Minibinder design against a CBS domain-containing protein

The starting design was a 68-residue minibinder modelled on a CBS domain-containing protein from Candidatus Glassbacteria, with its second and third helices lying across a mostly helical surface. All structures and outcomes here were computed, so even the plausible effects on binding remain predictions.

Target sequence: MEKVSDMLKVKGSQVLTIYEDKTIADAVAVLVEHNIGSLIVMDHQHKIAGIITERDVLRLTHRHSRDFLGLKVKDGMTRKDDLIVGVLEDTLDYIMQVMTQNKIRHVPIIQGERLLGLLSIGDVVKAQLHAATTENHYLRDYLGDKYPA

Starting binder sequence: DDDDDDDDDDDEYIAMLRRFAKAHDALDAALDAAMATGDEAGEVVVFYLAEFIRREFYNFMRLILKNQ

Here is the predicted structure of the unmutated complex.
């Protein structure tokens, strides 16, 4: 897999969302139920307002110790103006570079104002692992054919 | 005064959240280090450790959310 478009074909493009005026408890319930690391946050005009992640939730526990679950999603999210996004034509290597340089683990994929999908660091790591495994398999097959036991 | 069990329960709750936060921070730092050096094997190891910690955190949060 070399491009974002290739990755989304395999992963799928469905992205779970939550409204910005929901609570952190609501966000955590969705994250837990689906075992995912992030949600795209939407405003009431159905536009992207930001992203809320597991890390953002944990960060809120440092600042709001006791009552963080009652805070609103918009109070803990990375706002749209601070989002770093990708497009279908981006390479996975470029996405990995963006994640590293900006210390982020999720990159929304957009086309104009349309949300097409979401890539996580796990998606990129799994693609790297698959590529390495496939290369090793080819080497074993080549050596087995050339020097059969 | 010393028997404020509600305060002790809150302290244990917050302490657990802080332990999860510390684990996430350590794994984030380890991932940053592996990525900065091109250590692909380290990236894989750290990612799967992070997946394990996330599952444990979500199990904890599932219990907390049921009790609210």

On the binder's second helix, L17, A21 and H24 lay along target L58, T61, H62 and F68, while D28 and D32 formed salt bridges with target R105. The third helix ran from target V125, under binder V44 and F47, to a hydrophobic patch around target V28 and V32, covered by binder Y58, M61 and the loop residue L65. Each mutant was built on the running best and compared with it. All substitutions are in the binder.

1. E40L+R54Q was expected to make little difference, and the starting design remained the running best. On the third helix, L40 packed against target Q128, which the glutamate had only grazed. Q54 still lay against target E54 but lacked arginine's complementary charge, so a gain and a loss may have cancelled.

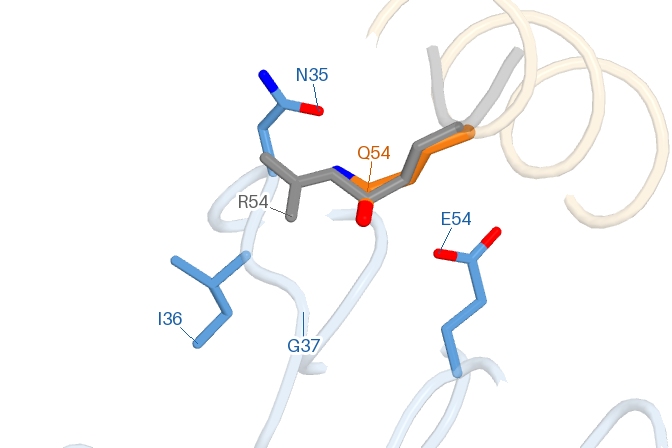
R54Q near target N35, I36, G37 and E54, with the old side chain gray, the new one orange and target residues blue. These views use one predicted model apiece and draw its polar contacts as dashes; the text follows the consensus of the predictions, so the two can differ.

2. E40L+L65M was expected to help and became the running best. L40 again packed on target Q128, and binder E43 and R54 gained hydrogen bonds to target Q128 and the N35 backbone, respectively. M65 covered the same target residues as leucine, A25, V28 and A29. Flexible methionine may fit that nonpolar patch better, but neither substitution was tested alone.

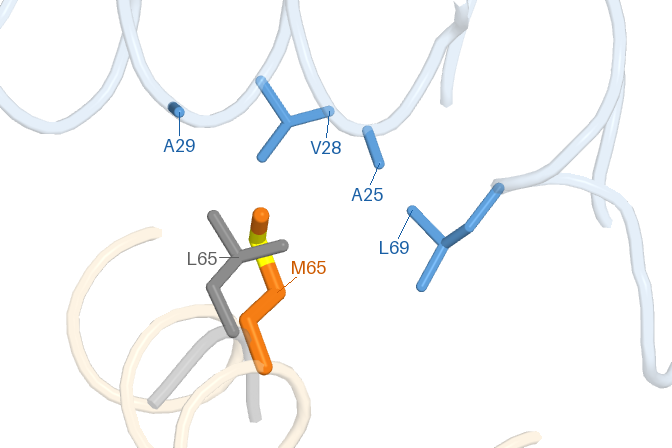
L65M beside target A25, V28, A29 and L69.

3. A21F+D28E+F57E+Q68F was expected to hurt. The binder shifted, and its L17 left target T61 and F68, although both new phenylalanines found packing. E28 kept the salt bridges to target R55 and R105 but lost a backbone hydrogen bond. E57 paired with target R105, yet put a negative charge beside target E54 and L58, a likely cost where a nonpolar ring had been.

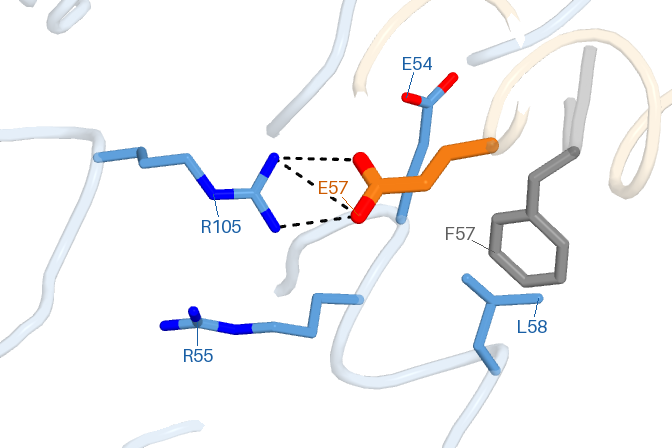
F57E near target E54, R55, L58 and R105, with the old binder laid onto the new pose.

4. For R18Q+R54Q, the expectation was that it would hurt. Q18, on the second helix, gained a contact with target H62. Q54, however, lost the arginine's hydrogen bond to the target N35 backbone and its packing on I36, and binder D28 and E43 each lost a hydrogen bond. Together these losses may have outweighed the gain.

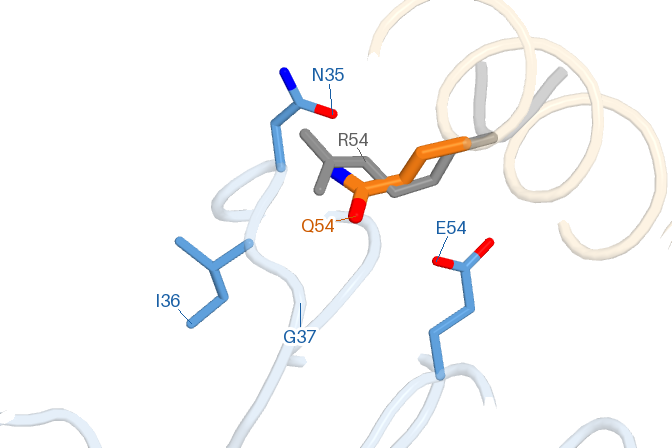
R54Q beside target N35, I36, G37 and E54.

5. D10Q+L17F+L40F+M65R was expected to hurt badly, and no reliable binding arrangement emerged. It removed the acid that paired with target R66, enlarged two packing leucines and put a charge where M65 had covered target A25, V28 and A29. That charge was a plausible culprit, though the four effects could not be separated.

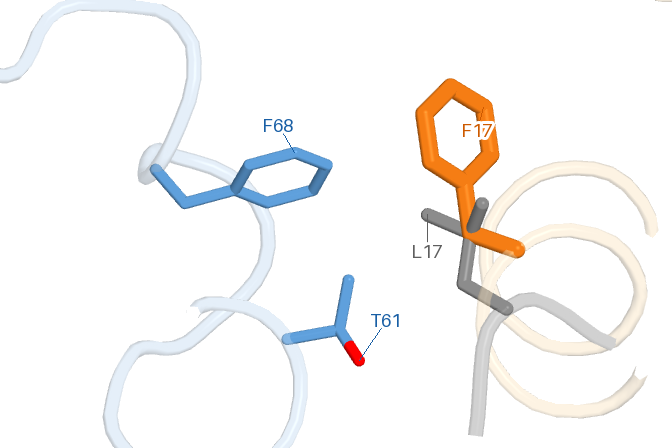
L17F with target T61 and F68.

6. A50R+R54Q was expected to leave binding about the same. R50 reached from the third helix to target R105, adding packing but bringing two positive charges together. Q54 gave up the same contacts as in mutant 4 without an overall penalty, suggesting that the arginine's hydrogen bond was not essential.

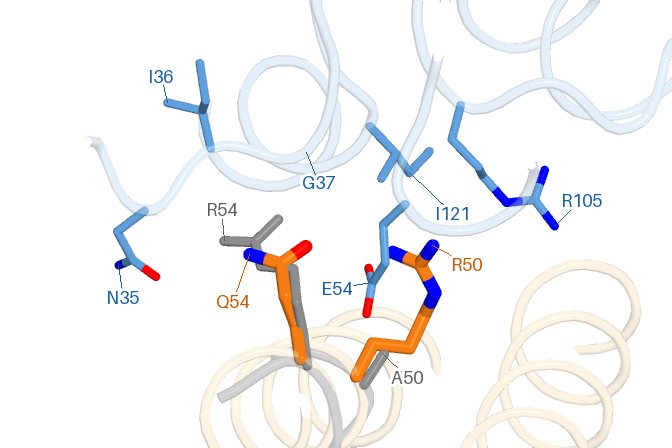
R54Q and A50R near target N35, I36, E54, R105 and I121.

7. No real change was expected from D6E+R18Q. Neither position, on the first and second helices respectively, touched the target consistently before or after, which probably explains the tolerance.

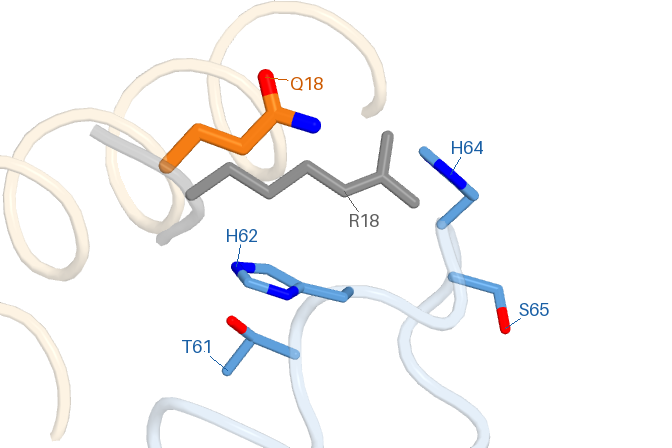
R18Q with target T61, H62, H64 and S65.

8. D10N+D11E+M61Q+M65Q was expected to hurt severely and left the binder without a dependable placement. N10 could no longer form a salt bridge with target R66, and both methionines over target V28 became polar amides. Covering a hydrophobic patch with groups that need hydrogen-bond partners is costly and may have been the main problem.

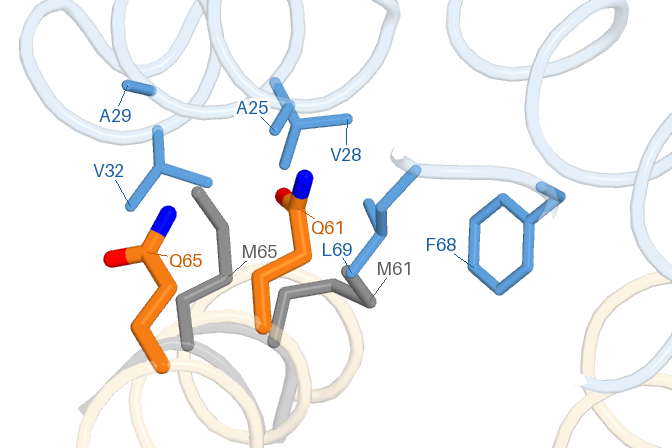
M61Q and M65Q near target A25, V28, A29 and F68, with the mutant laid onto the earlier design's pose.

9. D10E+D28S+A36G+F47A was expected to hurt. E10 barely reached target R66, and S28 offered a hydrogen bond to target R105 in place of salt bridges to R55 and R105. A47 lost the ring's packing on target G122 and V125, while G36, which hardly met the target, may have loosened the second helix. Any of these could have contributed.

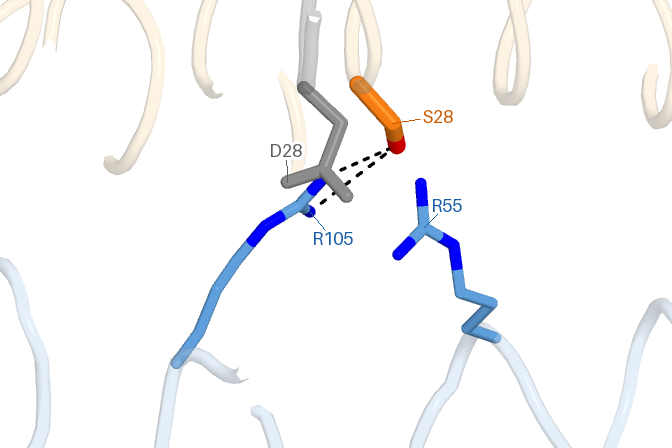
D28S facing target R55 and R105.

10. With D10Q+R18T+M35K+R54S, the change was expected to hurt greatly, and the complex could not be modelled with confidence. M35, on the second helix, had packed on target M96 and I121, nonpolar neighbors probably ill suited to lysine. The mutant also removed the side chains that had paired with target R66 and the N35 backbone, so the cause stayed uncertain.

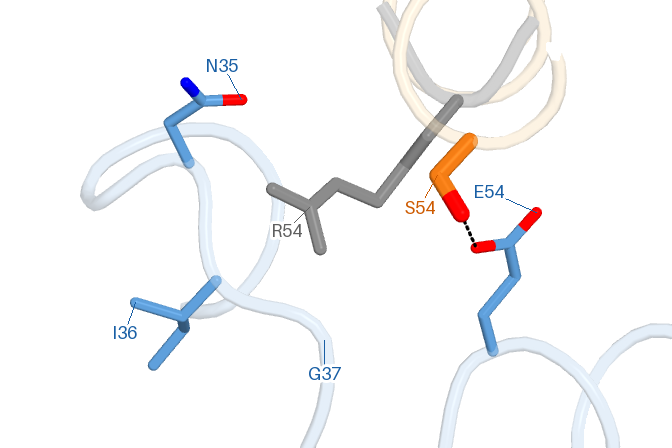
R54S with target N35, I36, G37 and E54.

11. D11E+L31D+L40V+I64R was expected to hurt by a wide margin. None of the new side chains held a contact with the target. Binder L31 had packed on target I121 and R105, and L40 on Q128, while the salt bridge from binder D32 to target R105 also disappeared. Replacing a packed leucine with a short, charged aspartate was a likely contributor.

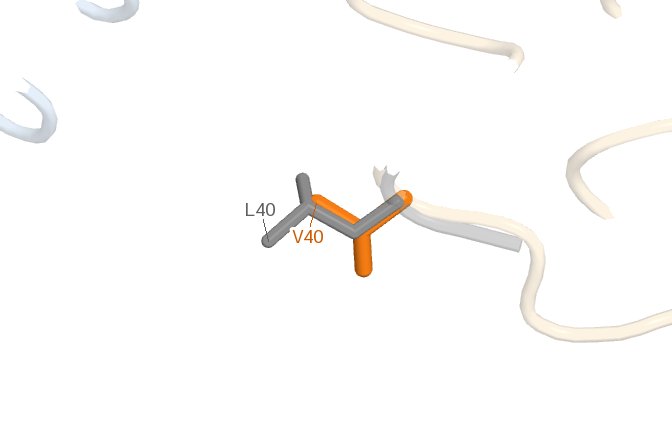
L40V, with the old binder laid onto the new pose and no target residue close enough to draw.

12. I14L+V44L+R55V+Y58I was expected neither to help nor to hurt. L14 and V55 lost contact with target S65 and N35, respectively, while L44 still packed on target L129. I58 lost tyrosine's hydrogen bond to the target I36 backbone but still covered target L31 and V32, hinting that nonpolar packing mattered more there.

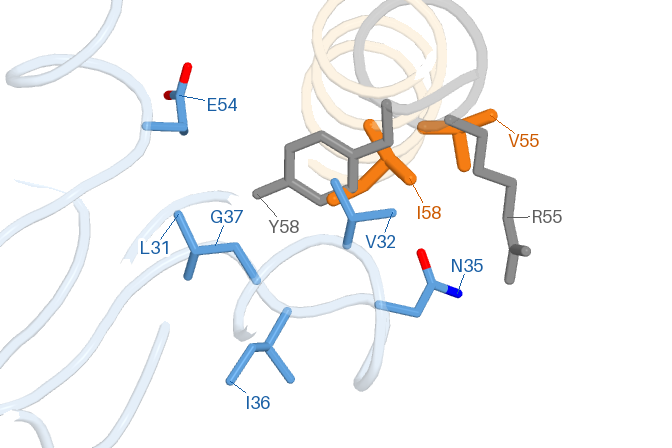
Y58I and R55V near target L31, V32, N35 and I36.

13. R18H+E43Y+F47W+R55A was expected to hurt. H18 and A55 had no lasting target contacts. On the third helix, Y43 traded a hydrogen bond with target Q128 for one with T100 and packed on M96, and W47 added target K126 to its contacts. However, binder L31 came off target R105 and I121, so the larger rings may have displaced existing packing.

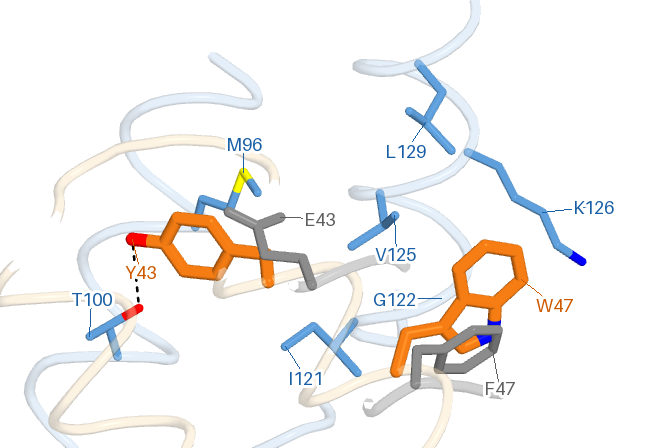
F47W and E43Y among target M96, T100, I121, G122, V125 and K126.

14. H24M+F57R was expected to hurt substantially. The original side chains, one from each interface helix, had both packed on target E54 and L58. M24 merely brushed L58, R57 kept only E54, and the binder shifted, losing its contacts with target Q128. Even an opposite charge beside E54 apparently could not make up for the two rings.

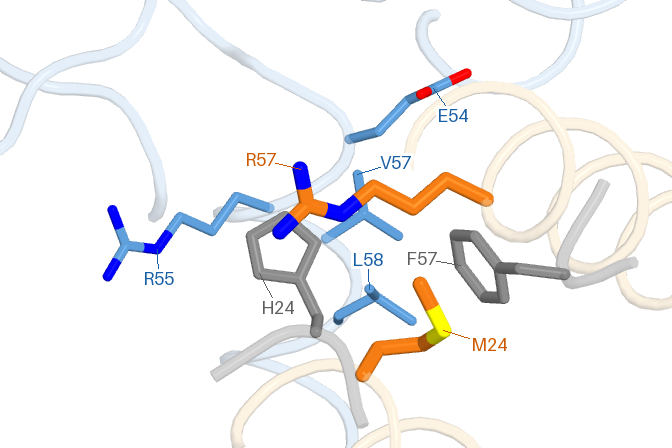
F57R and H24M near target E54, R55, V57 and L58.

15. D6E+L17A+A21L+N67T was expected to help and was carried forward as the running best. E6 and T67 stayed clear of the target. On the second helix, L21 packed on target L58, R59 and H62, where alanine had made scant contact, and the smaller A17 lay against L58, T61 and H62. Binder F20 gained target L58, and H24 formed hydrogen bonds to target R105. Moving bulk one turn along the helix may have seated it better, though no substitution was isolated.

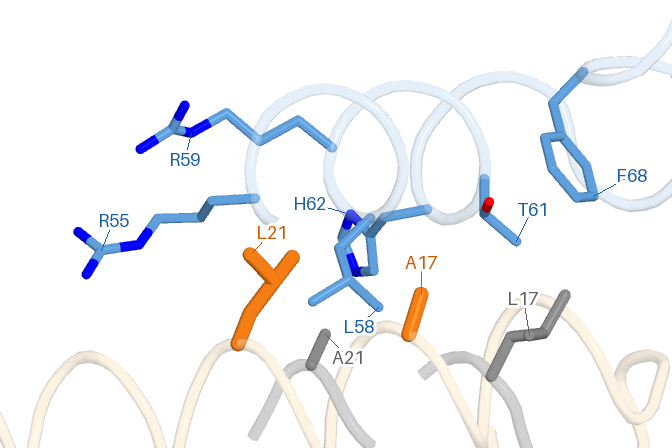
L17A and A21L along target L58, R59, T61, H62 and F68.

16. M16K+Y58L was expected to have little effect, and the running best stood. K16 gave up only glancing contacts with target L58 and T61. L58 on the binder kept the packing on target L31, V32 and N35 without the hydrogen bond to I36, again suggesting that the hydroxyl was dispensable.

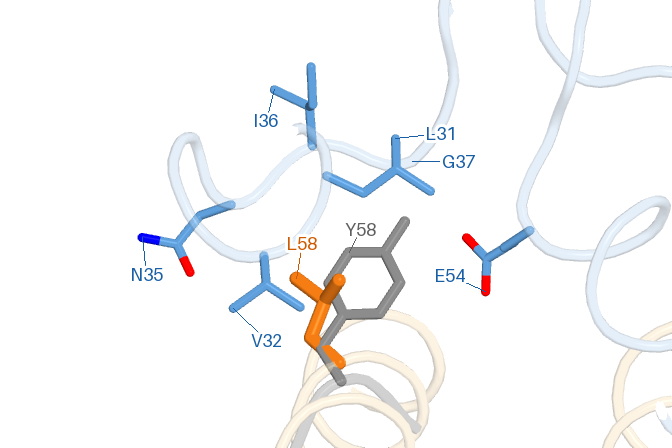
Y58L beside target L31, V32, N35 and I36.

The best design overall was mutant 15, carrying D6E+L17A+A21L+E40L+L65M+N67T relative to the start. It was predicted to bind far better than the starting design, with a confidently modelled interface.

Final binder sequence: DDDDDEDDDDDEYIAMARRFLKAHDALDAALDAAMATGDLAGEVVVFYLAEFIRREFYNFMRLIMKTQ

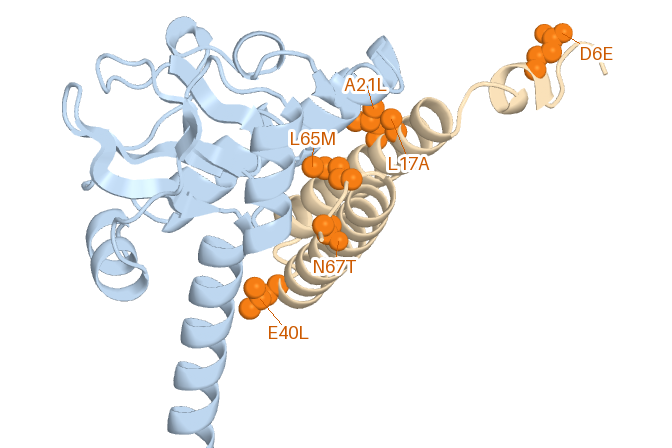
The final complex, with the target pale blue, the binder pale orange and side chains that differ from the start as orange spheres.

The predictions favored nonpolar cover over much of this target, though always in combined substitutions. On the binder, that meant small A17 with larger L21 along target L58 to H62, F57 on target L58, and L31 and M35 around target M96, T100 and I121. It also meant L40 at target Q128, F47 on V125, and methionines at 61 and 65 over V28. At binder position 58, tyrosine, isoleucine and leucine all served against target L31 and V32.

The favored polar contacts clustered at the target's charged residues: binder H24 with target E54 and R105, D28 with R55 and R105, and D32 with K103. Binder R54 was sometimes replaceable by glutamine, and positions 6 and 18 appeared tolerant. The models argued against charged or polar side chains at binder positions 31, 35, 57, 61 and 65, and against removing the acid at 28. Bulky aromatics at 17, 21, 40 or 43, and shrinking or enlarging F47, appeared only in mutants expected to bind worse.